Side-chain swaps in a nanobody modelled against a Pectobacterium plasmid stabilization protein

The target is a plasmid stabilization system protein from Pectobacterium, or possibly one domain of it. The site is a mainly helical surface that mixes hydrophobic and polar side chains, several of them acidic. Nothing here is measured in a laboratory: the structures are computed, and each effect is judged from a prediction of the interface.

Target sequence: MNSCKKSETGREQPPDKIKLTPLAQHDLEAIYLYGLLHFNQERAEAYLETIEHAFTAIRHNKIGIERKELGPGLYSFPVARHTLFFLYETDSVIVVRILHHSQDIVRHLKWL

Starting nanobody: QVQLQESGGGLEQPGGSLRLSCATSGVTLDNTLFGWYRQAPGKQRELVATFFNSGVAGYADFVEGRFTISRDNAKNTVYLQMNGLRPEDTAVYYCHALRREILRFTTTQYWGQGTQVTVSS

Predicted starting complex, target first:
Amino acid sequence: MNSCKKSETGREQPPDKIKLTPLAQHDLEAIYLYGLLHFNQERAEAYLETIEHAFTAIRHNKIGIERKELGPGLYSFPVARHTLFFLYETDSVIVVRILHHSQDIVRHLKWL
Amino acid sequence: QVQLQESGGGLEQPGGSLRLSCATSGVTLDNTLFGWYRQAPGKQRELVATFFNSGVAGYADFVEGRFTISRDNAKNTVYLQMNGLRPEDTAVYYCHALRREILRFTTTQYWGQGTQVTVSS
Repeated sequence: MNSCKKSETGREQPPDKIKLTPLAQHDLEAIYLYGLLHFNQERAEAYLETIEHAFTAIRHNKIGIERKELGPGLYSFPVARHTLFFLYETDSVIVVRILHHSQDIVRHLKWL
Repeated sequence: QVQLQESGGGLEQPGGSLRLSCATSGVTLDNTLFGWYRQAPGKQRELVATFFNSGVAGYADFVEGRFTISRDNAKNTVYLQMNGLRPEDTAVYYCHALRREILRFTTTQYWGQGTQVTVSS
């Protein structure tokens, strides 16, 4: 009775429990477009991969910094030249914004 | 599957205008970046203009406000309106679509066959 693959019995493992708000999706698209215009596709994709790996990291580990001053239950996690802002929910992580370190965080999060 | 067909190129005088069209088929709107590239003889292909269907758009610096990219979703057509044409705009213009599968780290590109734009000197 030891032929159990980790995934073969009743186990639910959705491949992606990361959800992006419309604003976070817009942020990600703007980041990618910036890379295309100012560098090239290879660098834009590599930078995006760095951000995407951070999505995986925050999903599997509760490793962000809680930012109570910005809103209830809000966490931040720095990645490269940006910071992810996100919420933990029961079955998912909701990425709310992806802001460059030079951006005014309070101004961009006022609708939380 | 995905097909991109350009039209609207031709010969124009400096200061003139052309509107390039790219008929698209087999393309989903989500996670797709549409754009125009150009390649002059002896030069590398370069980005001219691009946009995500979400409204995030950008133009190369050399465009200097002269070109506008747009889409008509009912016709599945992407446009490049080119005003104030200059001899240095002479090139083959290519329609481009790029689909990014975010958590699969996969990018797929599609290219049209190109349309020639010639601006007399």

Residues are numbered sequentially along each chain, not by an antibody scheme. Every swap is in the nanobody, and each variant is built from and compared with the template, meaning the best design so far.

The first variant is L103S, in CDR3, where the leucine rests against target Ile18 and Phe55. It is predicted to bind more weakly and yields no reliable pose. A small, polar serine probably cannot replace the leucine's hydrophobic packing. The starting design remains the template.

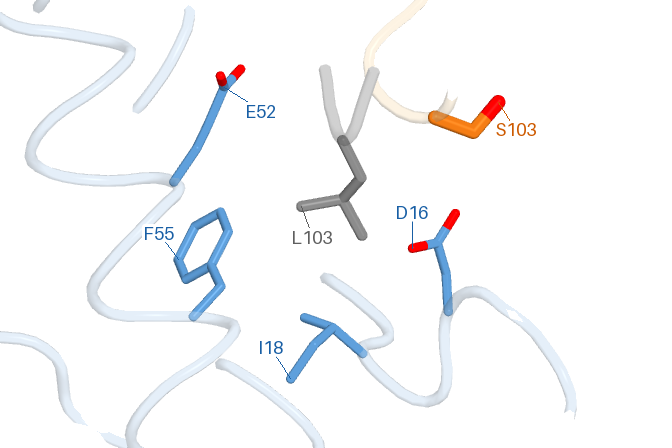
L103S laid onto the starting pose near target Asp16, Ile18, Glu52 and Phe55, with the old side chain gray, the new one orange and target residues blue. Throughout, dashed lines are the polar contacts of just the one model drawn; the text follows the consensus of the predictions, so the two can differ.

F52Y adds a hydroxyl to a CDR2 ring that lies against target Glu29 and Tyr32. Predicted binding tightens, and this variant becomes the template. The tyrosine keeps the Glu29 contact and meets target Leu33 in place of Tyr32. A ring with a polar tip may suit this border between acidic and hydrophobic surface, although no new hydrogen bond appears.

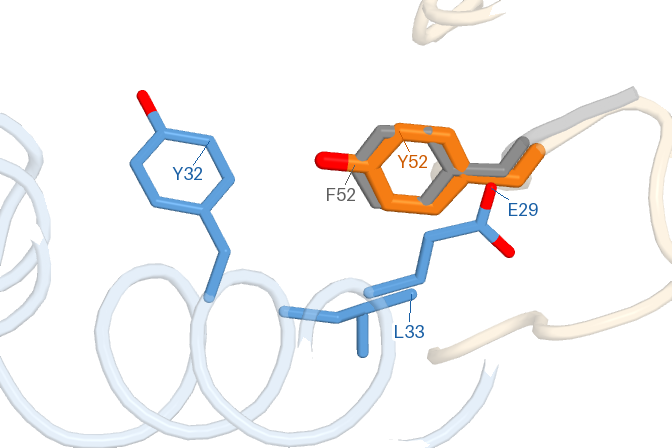
F52Y with target Glu29, Tyr32 and Leu33.

L33V+A57N changes a CDR1 leucine that contacts target Tyr32 and a CDR2 alanine that grazes target Leu33. The pair is predicted to bind more tightly, and both swaps pass into the template. Val33 touches target Tyr32 and Leu33, while Asn57 stays marginal. Elsewhere, nanobody Thr50, Leu98 and Arg100 gain contacts with target Leu37, Gln41 and Tyr32, respectively. The shorter valine may let the surfaces settle closer, but neither swap is tested alone.

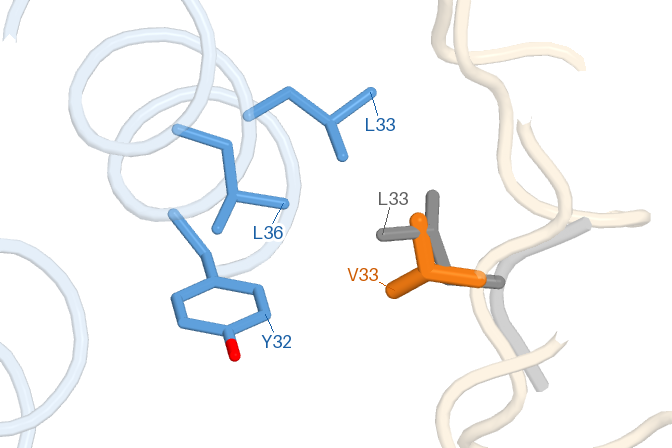
L33V with target Tyr32, Leu33 and Leu36.

S54T alters a CDR2 serine that hydrogen-bonds to target Glu29. Predicted binding is essentially unchanged, so the template keeps serine. Threonine preserves the bond and adds some packing against Glu29, which suggests that the shared hydroxyl is the useful feature.

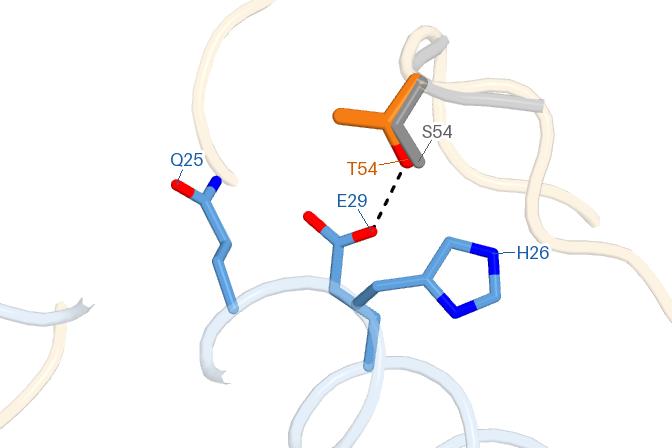
S54T with target Gln25, His26 and Glu29.

T106R replaces a CDR3 threonine that has no stable contact with the target. The variant is predicted to bind about as well as the template and is not kept. The new arginine also finds no steady partner, though nanobody Arg100 gains a salt bridge to target Glu49. A charge that stays off the interface apparently adds little.

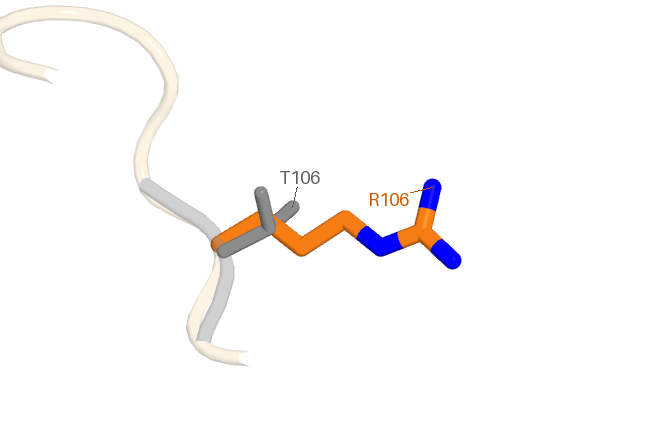
T106R, with no target residue near enough to be drawn.

In T28I+T107R, the CDR1 threonine has no lasting target contact, while the CDR3 threonine packs against and hydrogen-bonds to target Glu45. Predicted binding holds level, and the template stands. Ile28 remains out of contact, and Arg107 touches Glu45 without the hydrogen bond. Nanobody Tyr52 gains target Tyr32, while Val33 loses target Leu33 and Leu103 loses a backbone hydrogen bond to target Glu52. These changes may offset one another.

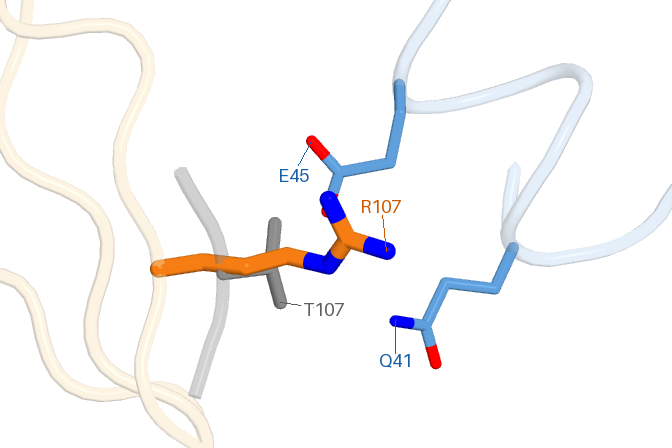
T107R with target Gln41 and Glu45.

N57K+F105N swaps the asparagine at the edge of target Leu33 and a CDR3 phenylalanine lying across target Glu49, Glu52 and His53. This variant is predicted to bind much more weakly, and no dependable pose emerges. Lost ring packing or a poorly placed lysine could be responsible, and the two cannot be separated.

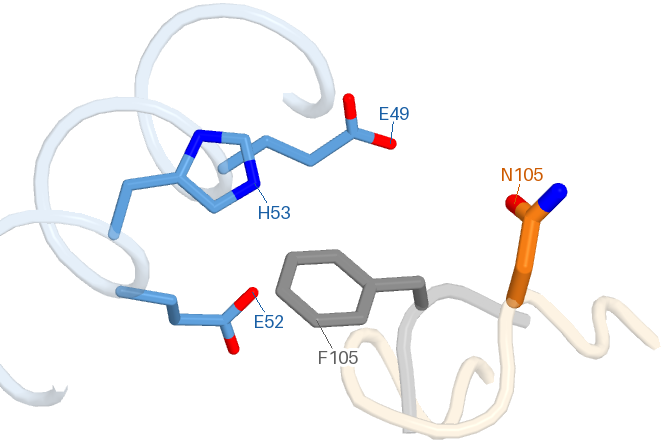
F105N laid onto the template pose near target Glu49, Glu52 and His53.

F105K+T106R replaces the same phenylalanine along with the non-contacting threonine beside it. Predicted binding stays about the same, and neither swap is retained. Lys105 only brushes target Glu49, Arg106 has no stable contact, and nanobody Tyr52 picks up target Tyr32. The ring at 105 is thus dispensable in this setting, perhaps because positive charge near the glutamates compensates.

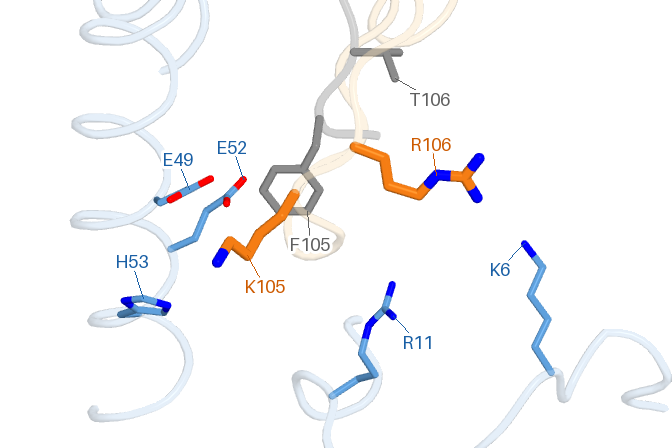
F105K+T106R with target Lys6, Arg11, Glu49, Glu52 and His53.

S54T+T107R changes the residues that hydrogen-bond to target Glu29 and Glu45. The combination is predicted to bind more weakly. The pose shifts: Arg107 forms a salt bridge with Glu45, but Thr54 loses steady contact, and nanobody Asn53 bonds to Glu29 instead. Val33 also loses target Leu33, which nanobody Val56 now touches. Both swaps are tolerated in earlier variants, so the cost may lie in accommodating them together.

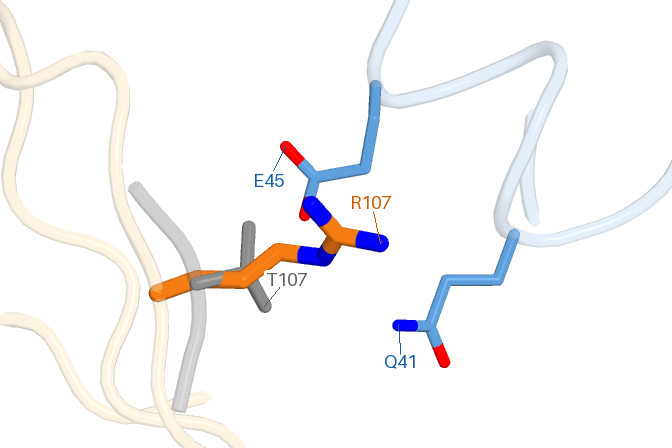
T107R with target Gln41 and Glu45, the template laid onto the variant's pose.

G58L+L103S alters a CDR2 glycine at the fringe of target Leu33 and Leu37, and the leucine that now packs on target Glu52 and bonds to it through the backbone. Predicted binding falls sharply, with no credible pose. L103S is already unfavorable alone in the starting design, and a bulky residue at 58 may add crowding.

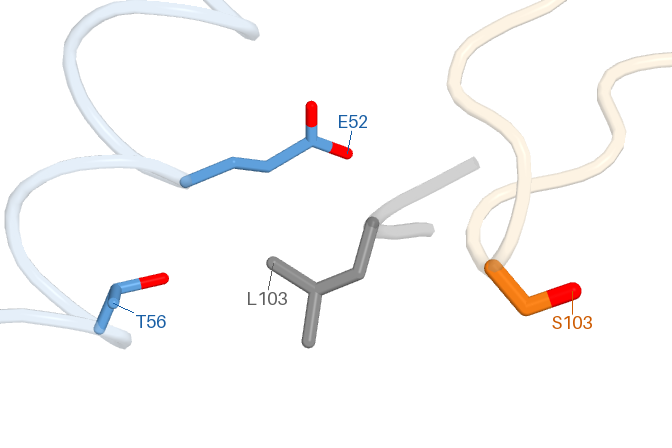
L103S laid onto the template pose near target Glu52 and Thr56.

R100I removes a CDR3 arginine that lies along target Tyr32 and Leu48 and forms a salt bridge with Glu52. Much weaker binding is predicted, and the complex has no reliable pose. Isoleucine is hydrophobic but short and uncharged, so the position probably needs the arginine's reach, its charge, or both.

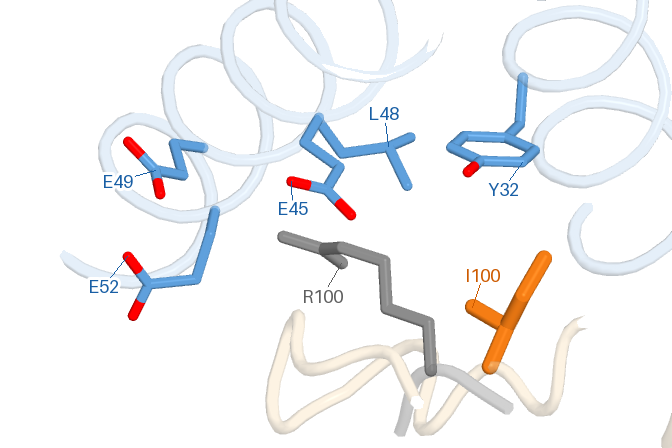
R100I with target Tyr32, Glu45, Leu48, Glu49 and Glu52.

N31M+L103P changes a CDR1 asparagine that skims target Gln25 and the leucine anchored at target Glu52. The variant is predicted to bind far more weakly. Met31 remains peripheral, while Pro103 scarcely reaches Glu52 and lacks the backbone bond. Nanobody Phe105 loses target His53, and Val33 loses target Leu33. Proline, which restricts the loop and has no backbone NH, is the likelier cause, though it is not isolated.

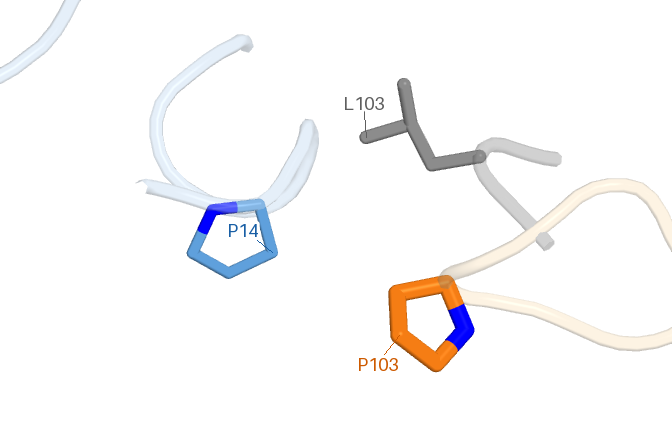
L103P with target Pro14, the template laid onto the variant's pose.

T50F enlarges a CDR2 threonine that sits against target Leu33 and Leu37. The predicted loss of binding is large, and no convincing pose is found. Although the leucines offer a hydrophobic surface, there is probably too little room for a ring.

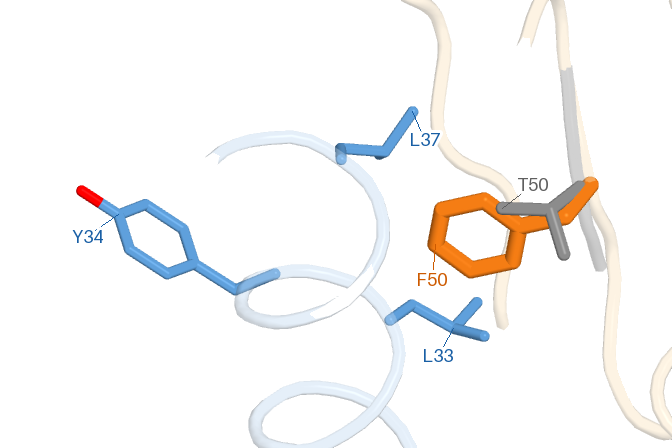
T50F laid onto the template pose near target Leu33, Tyr34 and Leu37.

Y52L replaces the tyrosine that spans target Glu29 and Leu33. It is predicted to bind much more weakly. The leucine touches only Glu29, nanobody Val33 loses target Tyr32 and Leu33, and Thr50 loses target Leu37. A new hydrogen bond from nanobody Gln109 to target Gln41 does not compensate. The ring seems to support the packing around it.

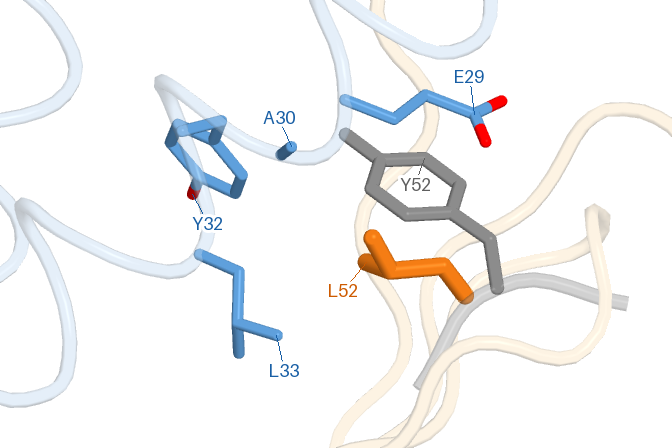
Y52L with target Glu29, Ala30, Tyr32 and Leu33.

Y52S trades the same ring, with its Glu29 and Leu33 contacts, for a small side chain that retains a hydroxyl. Predicted binding drops steeply. Ser52 and the backbone of nanobody Ser54 both hydrogen-bond to target Glu29, but position 52 no longer reaches target Leu33. Nanobody Arg100 loses target Tyr32, and Leu103 loses its backbone bond. Extra hydrogen bonds appear to be a poor substitute for the ring's bulk.

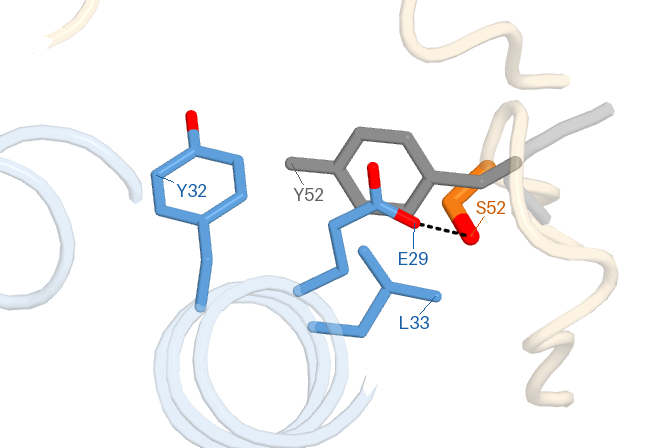
Y52S with target Glu29, Tyr32 and Leu33.

S54L+F105Y changes the serine bonded to target Glu29 and the phenylalanine over target Glu49, Glu52 and His53. The pair is predicted to bind far more weakly and has no trustworthy pose. Leucine's side chain cannot hydrogen-bond to Glu29, which is a plausible cause, but the tyrosine may contribute.

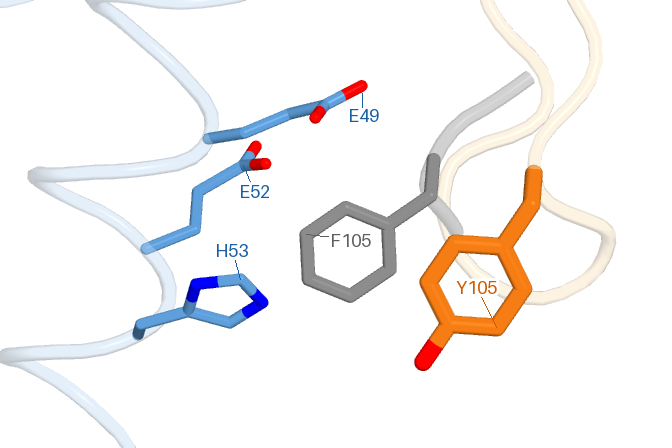
F105Y laid onto the template pose near target Glu49, Glu52 and His53.

Y52R puts a positive charge in place of the ring that contacts target Glu29 and Leu33. Binding is predicted to be much weaker, with no settled pose. Despite the nearby glutamate, a flexible arginine presumably cannot reproduce the ring's packing.

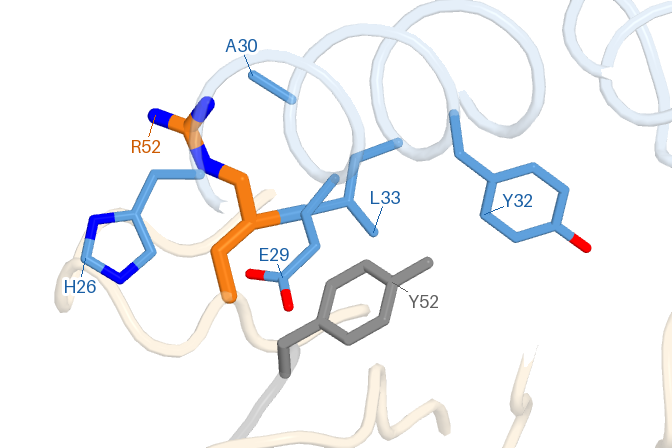
Y52R laid onto the template pose near target His26, Glu29, Ala30, Tyr32 and Leu33.

S54N exchanges the hydroxyl bonded to target Glu29 for an amide. The prediction is for far weaker binding, and no reliable pose results. Asparagine can also donate hydrogen bonds, so the size and geometry of the donor probably matter.

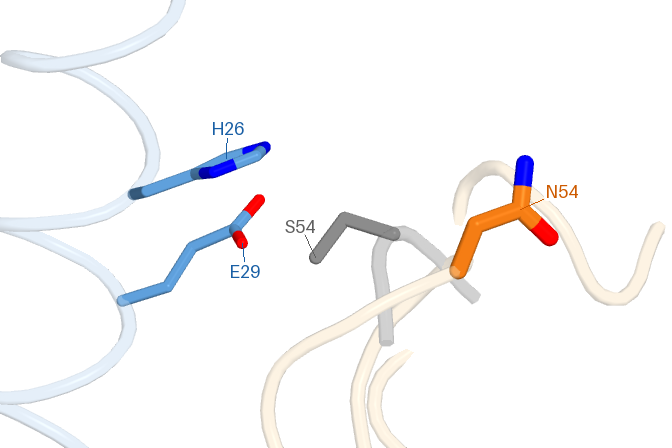
S54N laid onto the template pose near target His26 and Glu29.

S54G+F105R removes the side chain bonded to target Glu29 and replaces the ring beside target Glu49, Glu52 and His53. This variant is predicted to bind much more weakly and lacks a dependable pose. Because lysine is tolerated at 105 alongside T106R, suspicion falls on the missing hydroxyl, although neither swap is isolated.

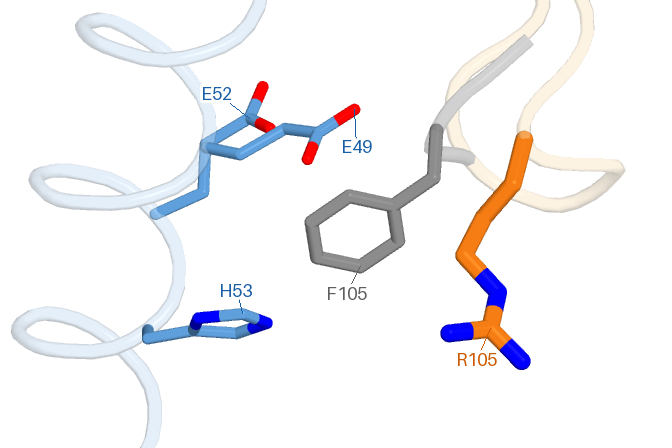
F105R laid onto the template pose near target Glu49, Glu52 and His53.

The best design overall carries L33V+F52Y+A57N. It is predicted to bind far more tightly than the starting nanobody, and its modelled interface is of moderate confidence.

Final nanobody: QVQLQESGGGLEQPGGSLRLSCATSGVTLDNTVFGWYRQAPGKQRELVATFYNSGVNGYADFVEGRFTISRDNAKNTVYLQMNGLRPEDTAVYYCHALRREILRFTTTQYWGQGTQVTVSS

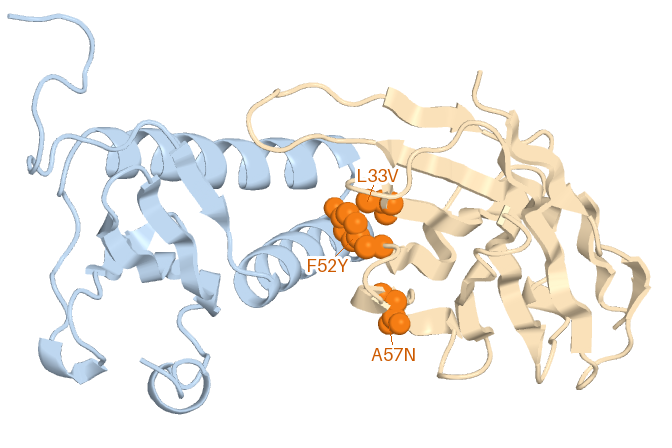
The final complex, with the target pale blue, the nanobody pale orange and the side chains that differ from the start shown as orange spheres.

Against target Glu29, Tyr32, Leu33 and Leu37, the predictions favor an aromatic ring at nanobody position 52, preferably tyrosine, with a small hydroxyl side chain at 54 and a compact threonine at 50. Valine at 33 and asparagine at 57 are favored as a pair. Around target Glu52, they favor arginine at nanobody position 100 and leucine at 103. Nanobody Ile102, which contacts target Leu20, Leu28, Glu52 and Phe55, is untested, as are the contacts made by Leu47, Val56 and Leu98.

Nanobody positions 105 to 107 accept positive charge in some combinations, but with no predicted gain. The predictions argue against a non-aromatic residue at 52, a bulky ring at 50, loss of the hydroxyl at 54, isoleucine at 100, and serine or probably proline at 103. They also caution against assuming that swaps tolerated separately will be tolerated together.